Tuning a nanobody against fucolectin-4-like

An aspartate in a loop, flanked by hydrophobic side chains, marked the site that this nanobody faced on fucolectin-4-like, a protein from Cyprinoidei fishes. All structures and binding effects described here came from computational prediction, and none was measured.

Target sequence: MLGSCTHTAGDNPWWRLALKEVHKVIRVSITNRGDCCAERIIGAQIRIGNSLANNGNSNELTAIFDFIQSGETKTFDFKPVKGRFVNIFLPGQGKYLTLCEVNVFAVKETPECSCVSN

Starting nanobody: DVQLQASGGGSVQAGGSLRLSCVASQNLDQFPLAGWYRQVPGSQRERVALIVKGVTFYAGSVEGRFTISRDNAKNSIYLQMNNLKPEDSAVYYCRAYDKKLYWGQGTQVTVSS

Structure prediction before any mutation:
């Protein structure tokens, strides 16, 4: 779905990008919905690691979402974290996780990374 | 509406400490977002230390040196800043969200070498 947002509703909703191999993840950017309900993303967590325990939501907490204005893209830069799984996880009952664009920037454990360039 | 008053800034030498206070017109413990941001002239405000739905988060550059805390009886949140570095120099703002976004006025922190 080009240009579409993903919407996940319910208890403890989450989104995952599964990489084929371990990468050093250095940056994630998120575009919030532009139509309404911008506050719904507050408290979502970026979790990065190699475990699927708790759907991947128990991996290392690398960032937590504060307020992102409607339609705004927020970039999270952090100390590199090794992992295969990049989850965005919104804990709580009766939540809505809406992600309109997610970009993950990573460097492979090998000398080259297809996700990051100069 | 919620009013936020930030204070406690000042000048210190590198390695020193400061404690910032943000007093709110009402209790902040039920707010989904409360915490501290900072801004260097010519840059965007950056996150420093936040309490988001009960979870505490620190920017990597301040982790281990800064501590956010809350005093519900005084409707206040604090930022204890230890081992200050020149790159911590900025205007510090407190922020909260509950139905609306609120910013306090900034308090200047200046750290000299």
């Amino acid at each position: 779905m080009l240009g579409s947002c993903t919407h996940t509703a319910g208890d403890n909703p989450w989104w995952r990008l599964a990489l084929k191999e371990v990468h050093k993840v250095i940056r994630v950017s998120i575009t919030n919905r532009g139509d309404c309900c911008a506050e719904r993303i507050i408290g979502a967590q970026i979790r990065i690691g190699n475990s699927l325990a708790n759907n991947g939501n128990s991996n290392e907490l690398t960032a937590i979402f504060d307020f992102i204005q409607s339609g705004e893209t927020k970039t999270f830069d952090f100390k590199p974290v090794k992992g295969r799984f990049v989850n965005i996880f919104l804990p709580g009952q009766g939540k809505y996780l809406t992600l309109c664009e997610v970009n993950v920037f990573a460097v492979k454990e090998t000398p080259e990374c297809s996700c990051v360039s100069n | 509406d919620v009013q936020l008053q930030a204070s406690g800034g000042g000048s210190v030498q590198a390695g020193g400490s400061l404690r910032l206070s943000c007093v709110a017109s009402q209790n902040l413990d039920q707010f989904p977002l409360a915490g501290w941001y900072r801004q260097v002239p010519g840059s965007q405000r950056e996150r420093v230390a936040l309490i988001v739905k009960g979870v505490t988060f620190y920017a990597g550059s301040v982790e281990g040196r800064f501590t956010i805390s809350r005093d519900n009886a005084k409707n206040s949140i604090y930022l204890q800043m230890n081992n200050l570095k020149p790159e911590d120099s900025a205007v510090y703002y407190c922020r909260a969200y509950d139905k609306k976004l609120y910013w306090g006025q900034g308090t200047q922190v200046t750290v000299s070498s």

Residues are numbered sequentially along each chain, not by an antibody scheme. In the starting model, the target's Asp66 formed a hydrogen bond with the nanobody's Tyr37 and a salt bridge with its Arg47, both framework residues. Nearby, CDR2 lay against the target's Ile42, Ala63 and Ile64, and CDR3 against its Glu39, Ile42 and Phe67. A script chose the nanobody mutations, and each candidate was built on and compared with the incumbent, the best design up to that point.

The first candidate, V55L+F57H, altered CDR2, where Val55 touched the target's Ile64 and Phe57 touched its Ala63 and Ile64. Set against the incumbent, it was a weaker predicted binder. It had no reliable docked structure, so contacts could not explain the loss.

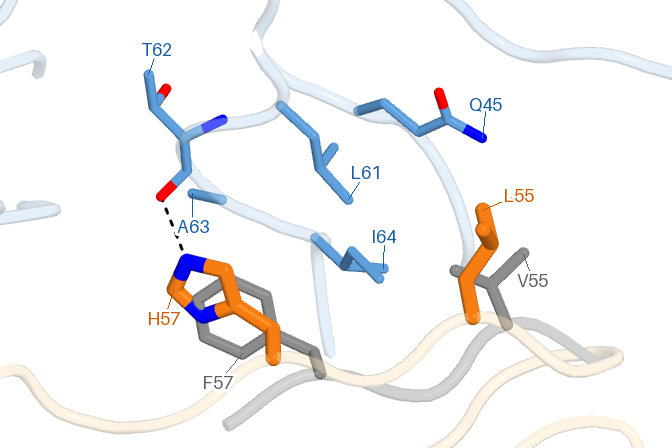
V55L and F57H near target residues Gln45 and Leu61 to Ile64, with old side chains in gray, new ones in orange and target residues in blue. Only one of the repeated predictions is pictured each time, with dashes for its possible hydrogen bonds; the text follows the consensus of the predictions, so the two can differ.

L33R+V55L+F57I+L101A changed the same CDR2 positions, along with Leu33, which rested on the target's Asp66, and Leu101, which rested on its Phe67. When these mutations were introduced, predicted binding was greatly weakened. No dependable pose emerged. Although arginine might seem a natural partner for Asp66, it gave no sign of helping in this combination.

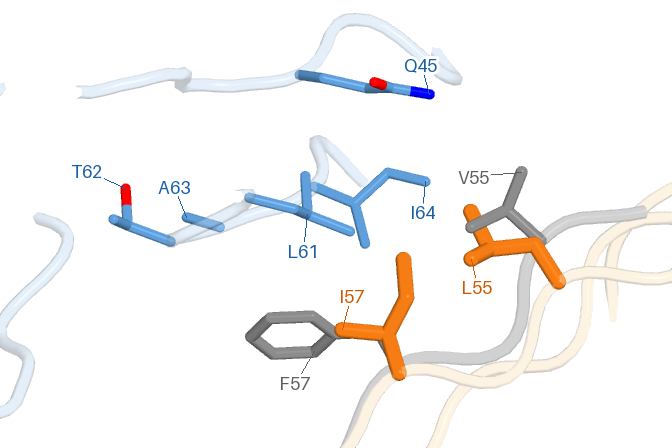
V55L and F57I, laid onto the earlier design's pose, near target Gln45 and Leu61 to Ile64.

P32L+L33M+V55L+F57H combined the first candidate's mutations with changes in CDR1, where Pro32 only grazed the target's Ile42 and Leu33 met its Asp66. Binding was expected to be stronger than the incumbent's, and this candidate took its place. Leu32 now packed against Ile42, and Met33 spanned Ile42, Asp66 and Phe67. Leu55 reached the target's Gln45, Leu61 and Ile64, while His57 lay along Leu61 to Ile64 and hydrogen-bonded to the Thr62 backbone. The nanobody's Arg95 also gained a salt bridge to Asp66. Since the CDR2 pair had lost ground alone, the CDR1 pair made the difference, probably by covering the hydrophobic surface around Ile42 more fully.

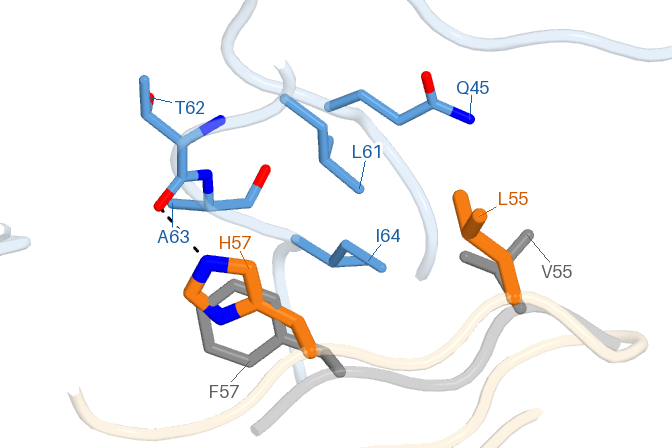
V55L and F57H beside target Gln45 and Leu61 to Ile64.

L32T+R95H replaced the leucine on the target's Ile42 and the arginine newly paired with its Asp66. The predicted outcome for target engagement was a large loss, and the pose became uncertain. Threonine offers less hydrophobic surface, and histidine is shorter than arginine and mostly uncharged, so either mutation could have been responsible.

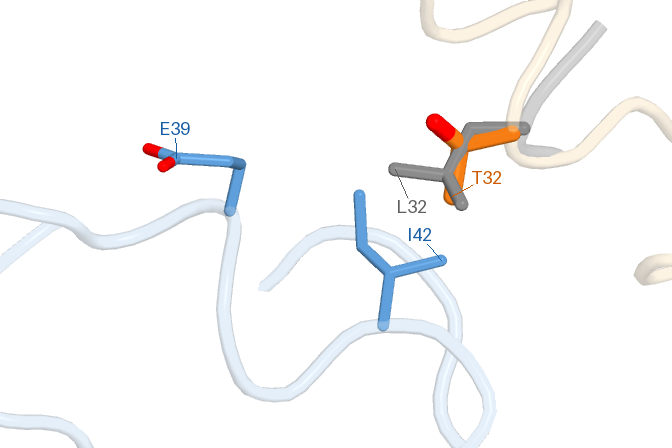
L32T, laid onto the earlier design's pose, near target Glu39 and Ile42.

L32R+M33F+L55I+K99G changed the CDR1 residues covering the target's Ile42, Asp66 and Phe67, the leucine on its Gln45, Leu61 and Ile64, and a lysine with no steady contact. Bearing these mutations, the nanobody was predicted to bind far less strongly and could not be placed with confidence. A charge beside Ile42 may have been costly, but its effect could not be separated from the rest.

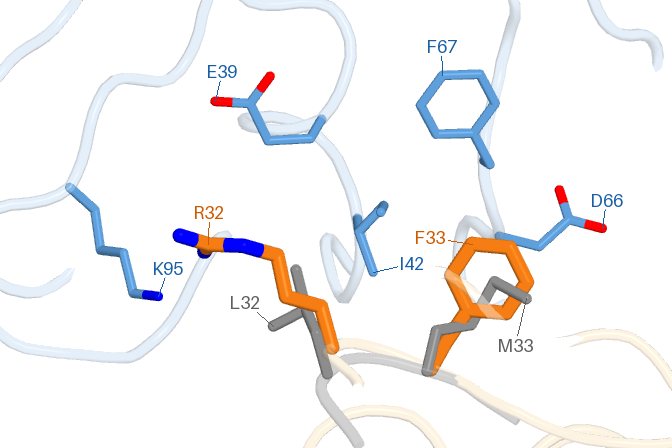
L32R and M33F, laid onto the earlier design's pose, near target Glu39, Ile42, Asp66, Phe67 and Lys95.

A34S added a hydroxyl to a CDR1 residue that had no lasting contact with the target. The variant was an equivalent binder in the prediction, and the incumbent stayed. Ser34 also remained clear of the target, which probably explained the tolerance, although the nanobody's Val52 picked up a contact with Ile42.

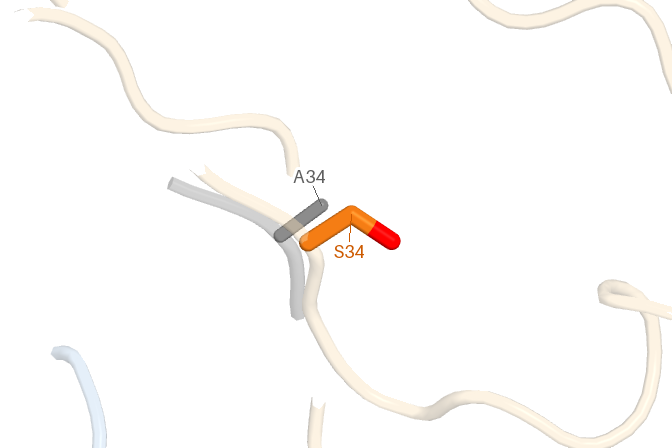
A34S, with no target residue close enough to be drawn.

L28V+K53N changed Leu28, which lay away from the interface, and Lys53, which sat near the like charge of the target's Lys95. With these mutations in place, predicted binding improved, and both were carried forward. Val28 made no steady contact, Asn53 only brushed the target's Gly43 and Pro91, and Leu55 lost its contact with Gln45. Relief of repulsion between the lysines was the likeliest reason for the gain, though an indirect effect of Val28 could not be excluded.

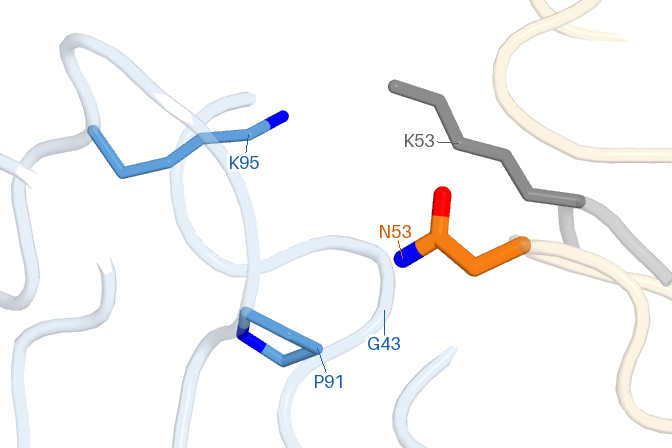
K53N near target Gly43, Pro91 and Lys95.

H57A removed the ring that lay on the target's Ala63 and Ile64. Binding was expected to be on par with that of the incumbent, which was retained. Ala57 scarcely reached Ile64, suggesting that the ring contributed little in this background. A side chain can touch the target without being needed.

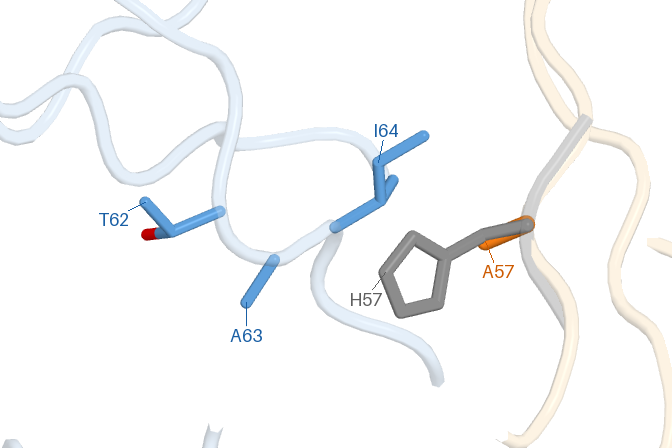
H57A beside target Thr62, Ala63 and Ile64.

V52L lengthened a CDR2 side chain that now packed against the target's Gly43. The modelled result for binding was a large loss. Leu52 lay against Ile64 instead, and the nanobody's Leu50 lost its own contact with that residue. Glycine lets a partner approach the backbone closely, and the compact valine probably fitted a space where leucine disturbed the neighboring packing.

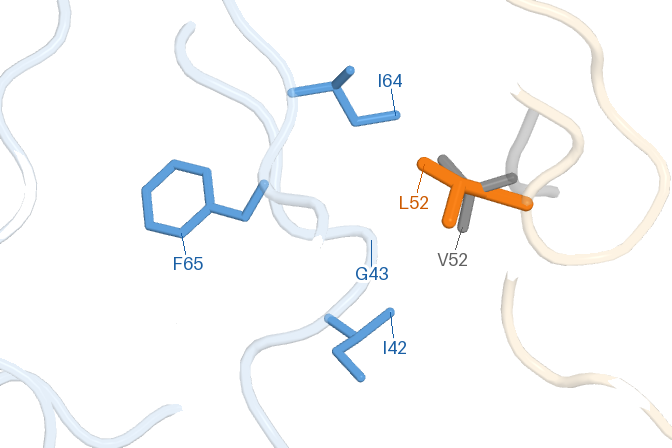
V52L among target Ile42, Gly43, Ile64 and Phe65.

M33F+H57L replaced the methionine on the target's Ile42 and Asp66 and the histidine on its Ala63 and Ile64. So modified, the nanobody was predicted to bind less strongly. Phe33 touched Ile42, Asp66 and Phe67, and Leu57 kept the histidine's partners, so lost contacts did not explain the result. Because position 57 had tolerated alanine, suspicion fell on the rigid ring at position 33, although neither mutation was tested alone.

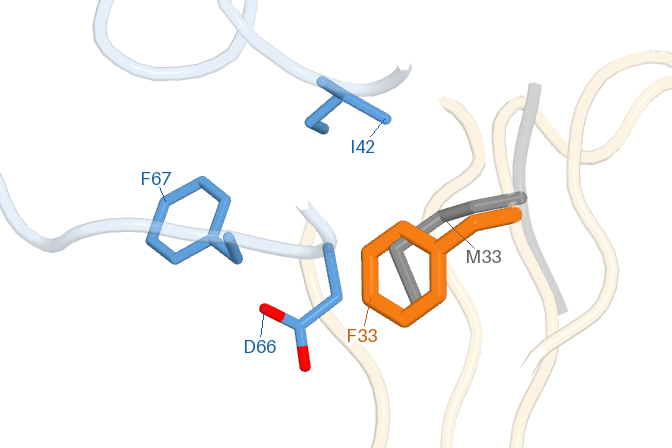
M33F beside target Ile42, Asp66 and Phe67.

L101D put a carboxylate in place of the CDR3 leucine resting on the target's Phe67. Compared with the incumbent, this variant was a stronger predicted binder, and it became the new incumbent. Asp101 still packed against Phe67 and added a hydrogen bond to the target's Gln69. In CDR1, Leu32 gained contact with Glu39, and Met33 with Phe67. The gain probably arose because aspartate, similar in shape to leucine, preserved the packing while accepting a hydrogen bond from the glutamine amide.

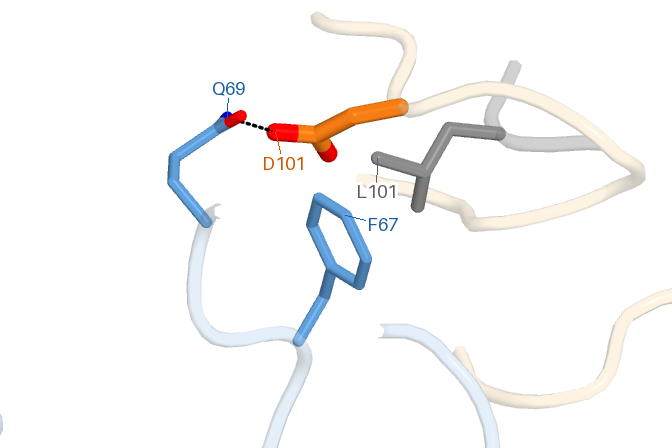
L101D beside target Phe67 and Gln69.

N53Q lengthened an amide side chain that by then had no steady partner on the target. Introducing it left predicted binding essentially unchanged, and Asn53 was kept. Gln53 only grazed the target's Lys95. The similar performance of both neutral amides fitted the idea that this position mainly needed to avoid a positive charge.

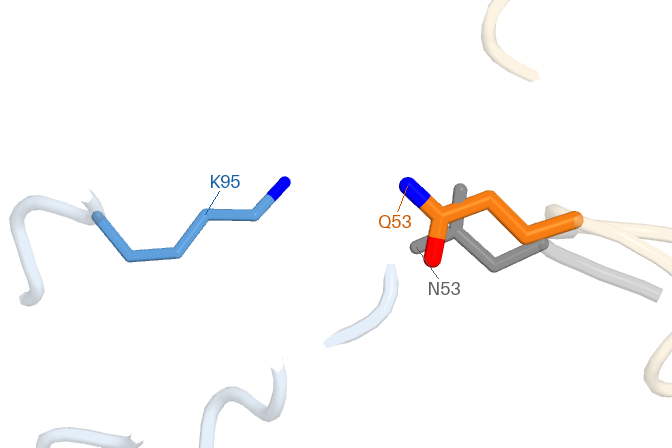
N53Q near target Lys95.

V52L+L55F+Y97R+D101R altered the CDR2 residues on the target's Gly43 and Ile64, the tyrosine spanning its Glu39, Ile42 and Phe67, and the aspartate bonded to its Gln69. Binding was expected to be far weaker than the incumbent's, and no trustworthy pose was found. V52L had been very damaging alone, so the loss said little about the other mutations.

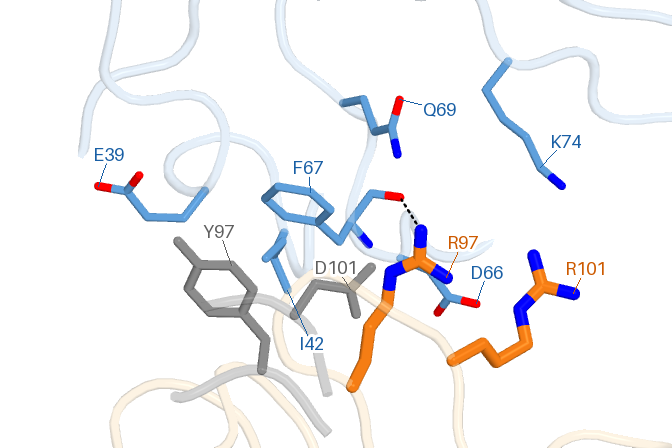
Y97R and D101R near target Glu39, Ile42, Asp66, Phe67, Gln69 and Lys74.

M33L+T56N+R95E+Y97R changed Met33 and Tyr97, which shared the target's Ile42 and Phe67, and Thr56, which skimmed its Ile64. It also replaced Arg95, which paired with Asp66 and hydrogen-bonded to the Phe67 backbone. The predicted effect on engagement was a large loss, with no settled binding geometry. Placing glutamate opposite Asp66 would turn attraction into repulsion, a plausible cause, though not an isolated one.

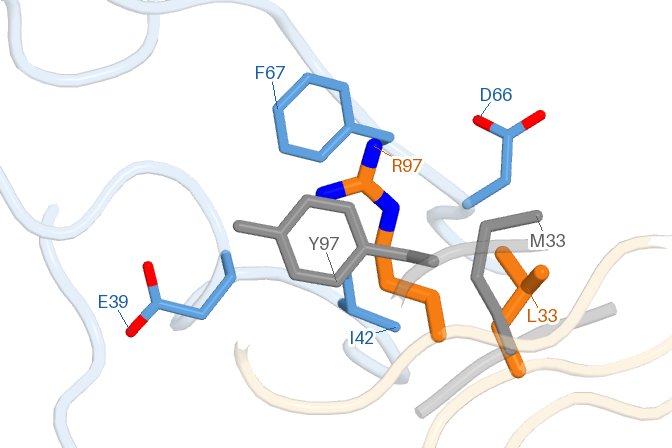
M33L and Y97R near target Glu39, Ile42, Asp66 and Phe67.

M33F+A34S+H57F+D101L changed Met33 on the target's Ile42, Asp66 and Phe67, the noncontacting Ala34, His57 on Leu61, Ala63 and Ile64, and Asp101 on Phe67 and Gln69. Carrying these mutations, the nanobody bound less strongly in the model. Phe33 kept the methionine's partners and Ser34 still had none, but Phe57 missed Ala63 and Leu101 could not bond to Gln69. The nanobody's Arg95 also lost its backbone hydrogen bond, and Arg47 and Leu55 lost packing. Undoing the favorable L101D probably accounted for part of the decline.

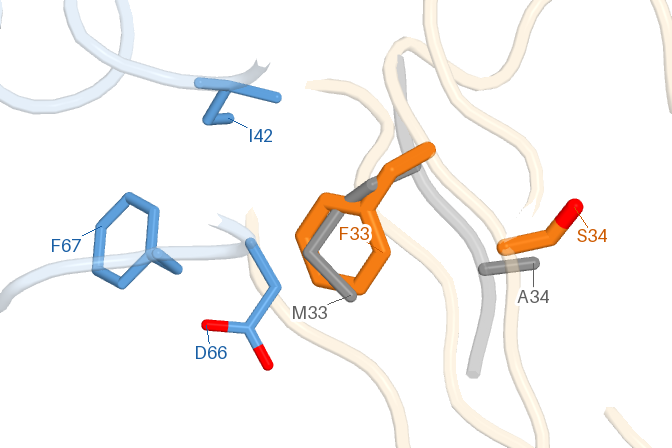
M33F and A34S with target Ile42, Asp66 and Phe67.

L50P+L55M+T56A+Y97K replaced Leu50 on the target's Ile64 and Asp66, Leu55 and Thr56 beside Ile64, and Tyr97 on Glu39, Ile42 and Phe67. Relative to the incumbent, this was a far weaker predicted binder, and its position on the target was unresolved. Proline may have distorted the strand leading into CDR2, and lysine would be a poor substitute for a broad aromatic face.

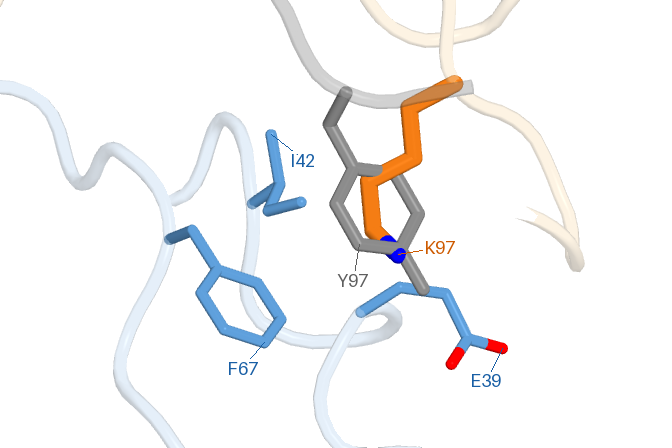
Y97K near target Glu39, Ile42 and Phe67.

L32Q+Y97V changed the leucine and tyrosine that both touched the target's Glu39 and Ile42, the tyrosine also reaching Phe67. When the pair was introduced, predicted binding was sharply weakened. Gln32 kept the leucine's partners, but Val97 no longer reached Glu39. Elsewhere, Met33 lost its packing on Phe67, Arg47 on Asp66, and Leu50 on Ile64. A more polar residue and a smaller one together seemed to loosen the wider interface.

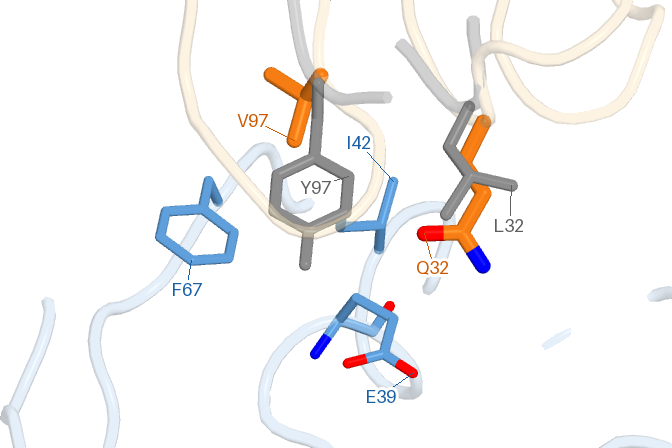
L32Q and Y97V beside target Glu39, Ile42 and Phe67.

The best design overall was therefore the incumbent established by L101D, which carried L28V+P32L+L33M+K53N+V55L+F57H+L101D. It was predicted to bind far better than the starting nanobody, with a confidently modelled interface.

Final nanobody: DVQLQASGGGSVQAGGSLRLSCVASQNVDQFLMAGWYRQVPGSQRERVALIVNGLTHYAGSVEGRFTISRDNAKNSIYLQMNNLKPEDSAVYYCRAYDKKDYWGQGTQVTVSS

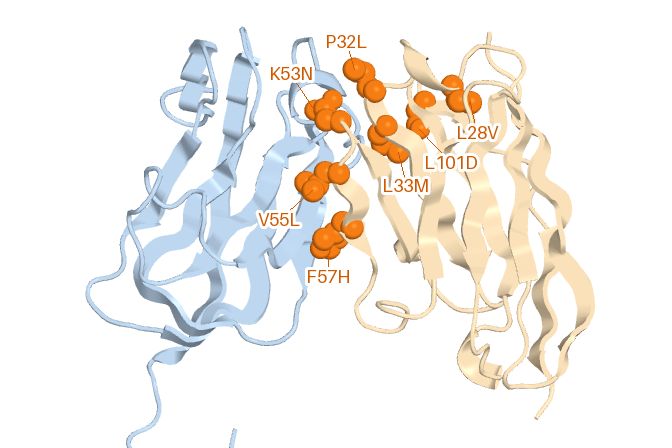
The final complex, with the target in pale blue, the nanobody in pale orange and side chains that differ from the start as orange spheres.

The predictions favored a binder that surrounded the target's Asp66 with a hydrogen-bond donor and positive charges, supplied by Tyr37, Arg47 and Arg95. They also favored hydrophobic cover for the target's Ile42 and Phe67, from leucine at position 32, flexible methionine at 33 and aromatic tyrosine at 97. Leucines at 50 and 55 covered the target's Ile64, while position 57 accepted histidine or alanine. The clearest evidence, from single mutations, supported a compact valine at 52 against the target's Gly43 and an aspartate at 101 to bond with its Gln69.

The predictions argued most directly against lengthening position 52 to leucine. On the less certain evidence of combined mutations, they also disfavored a positive charge at 53 near the target's Lys95, polar or charged residues at 32, phenylalanine at 33, loss of the arginine at 95, and small or positively charged replacements for the tyrosine at 97.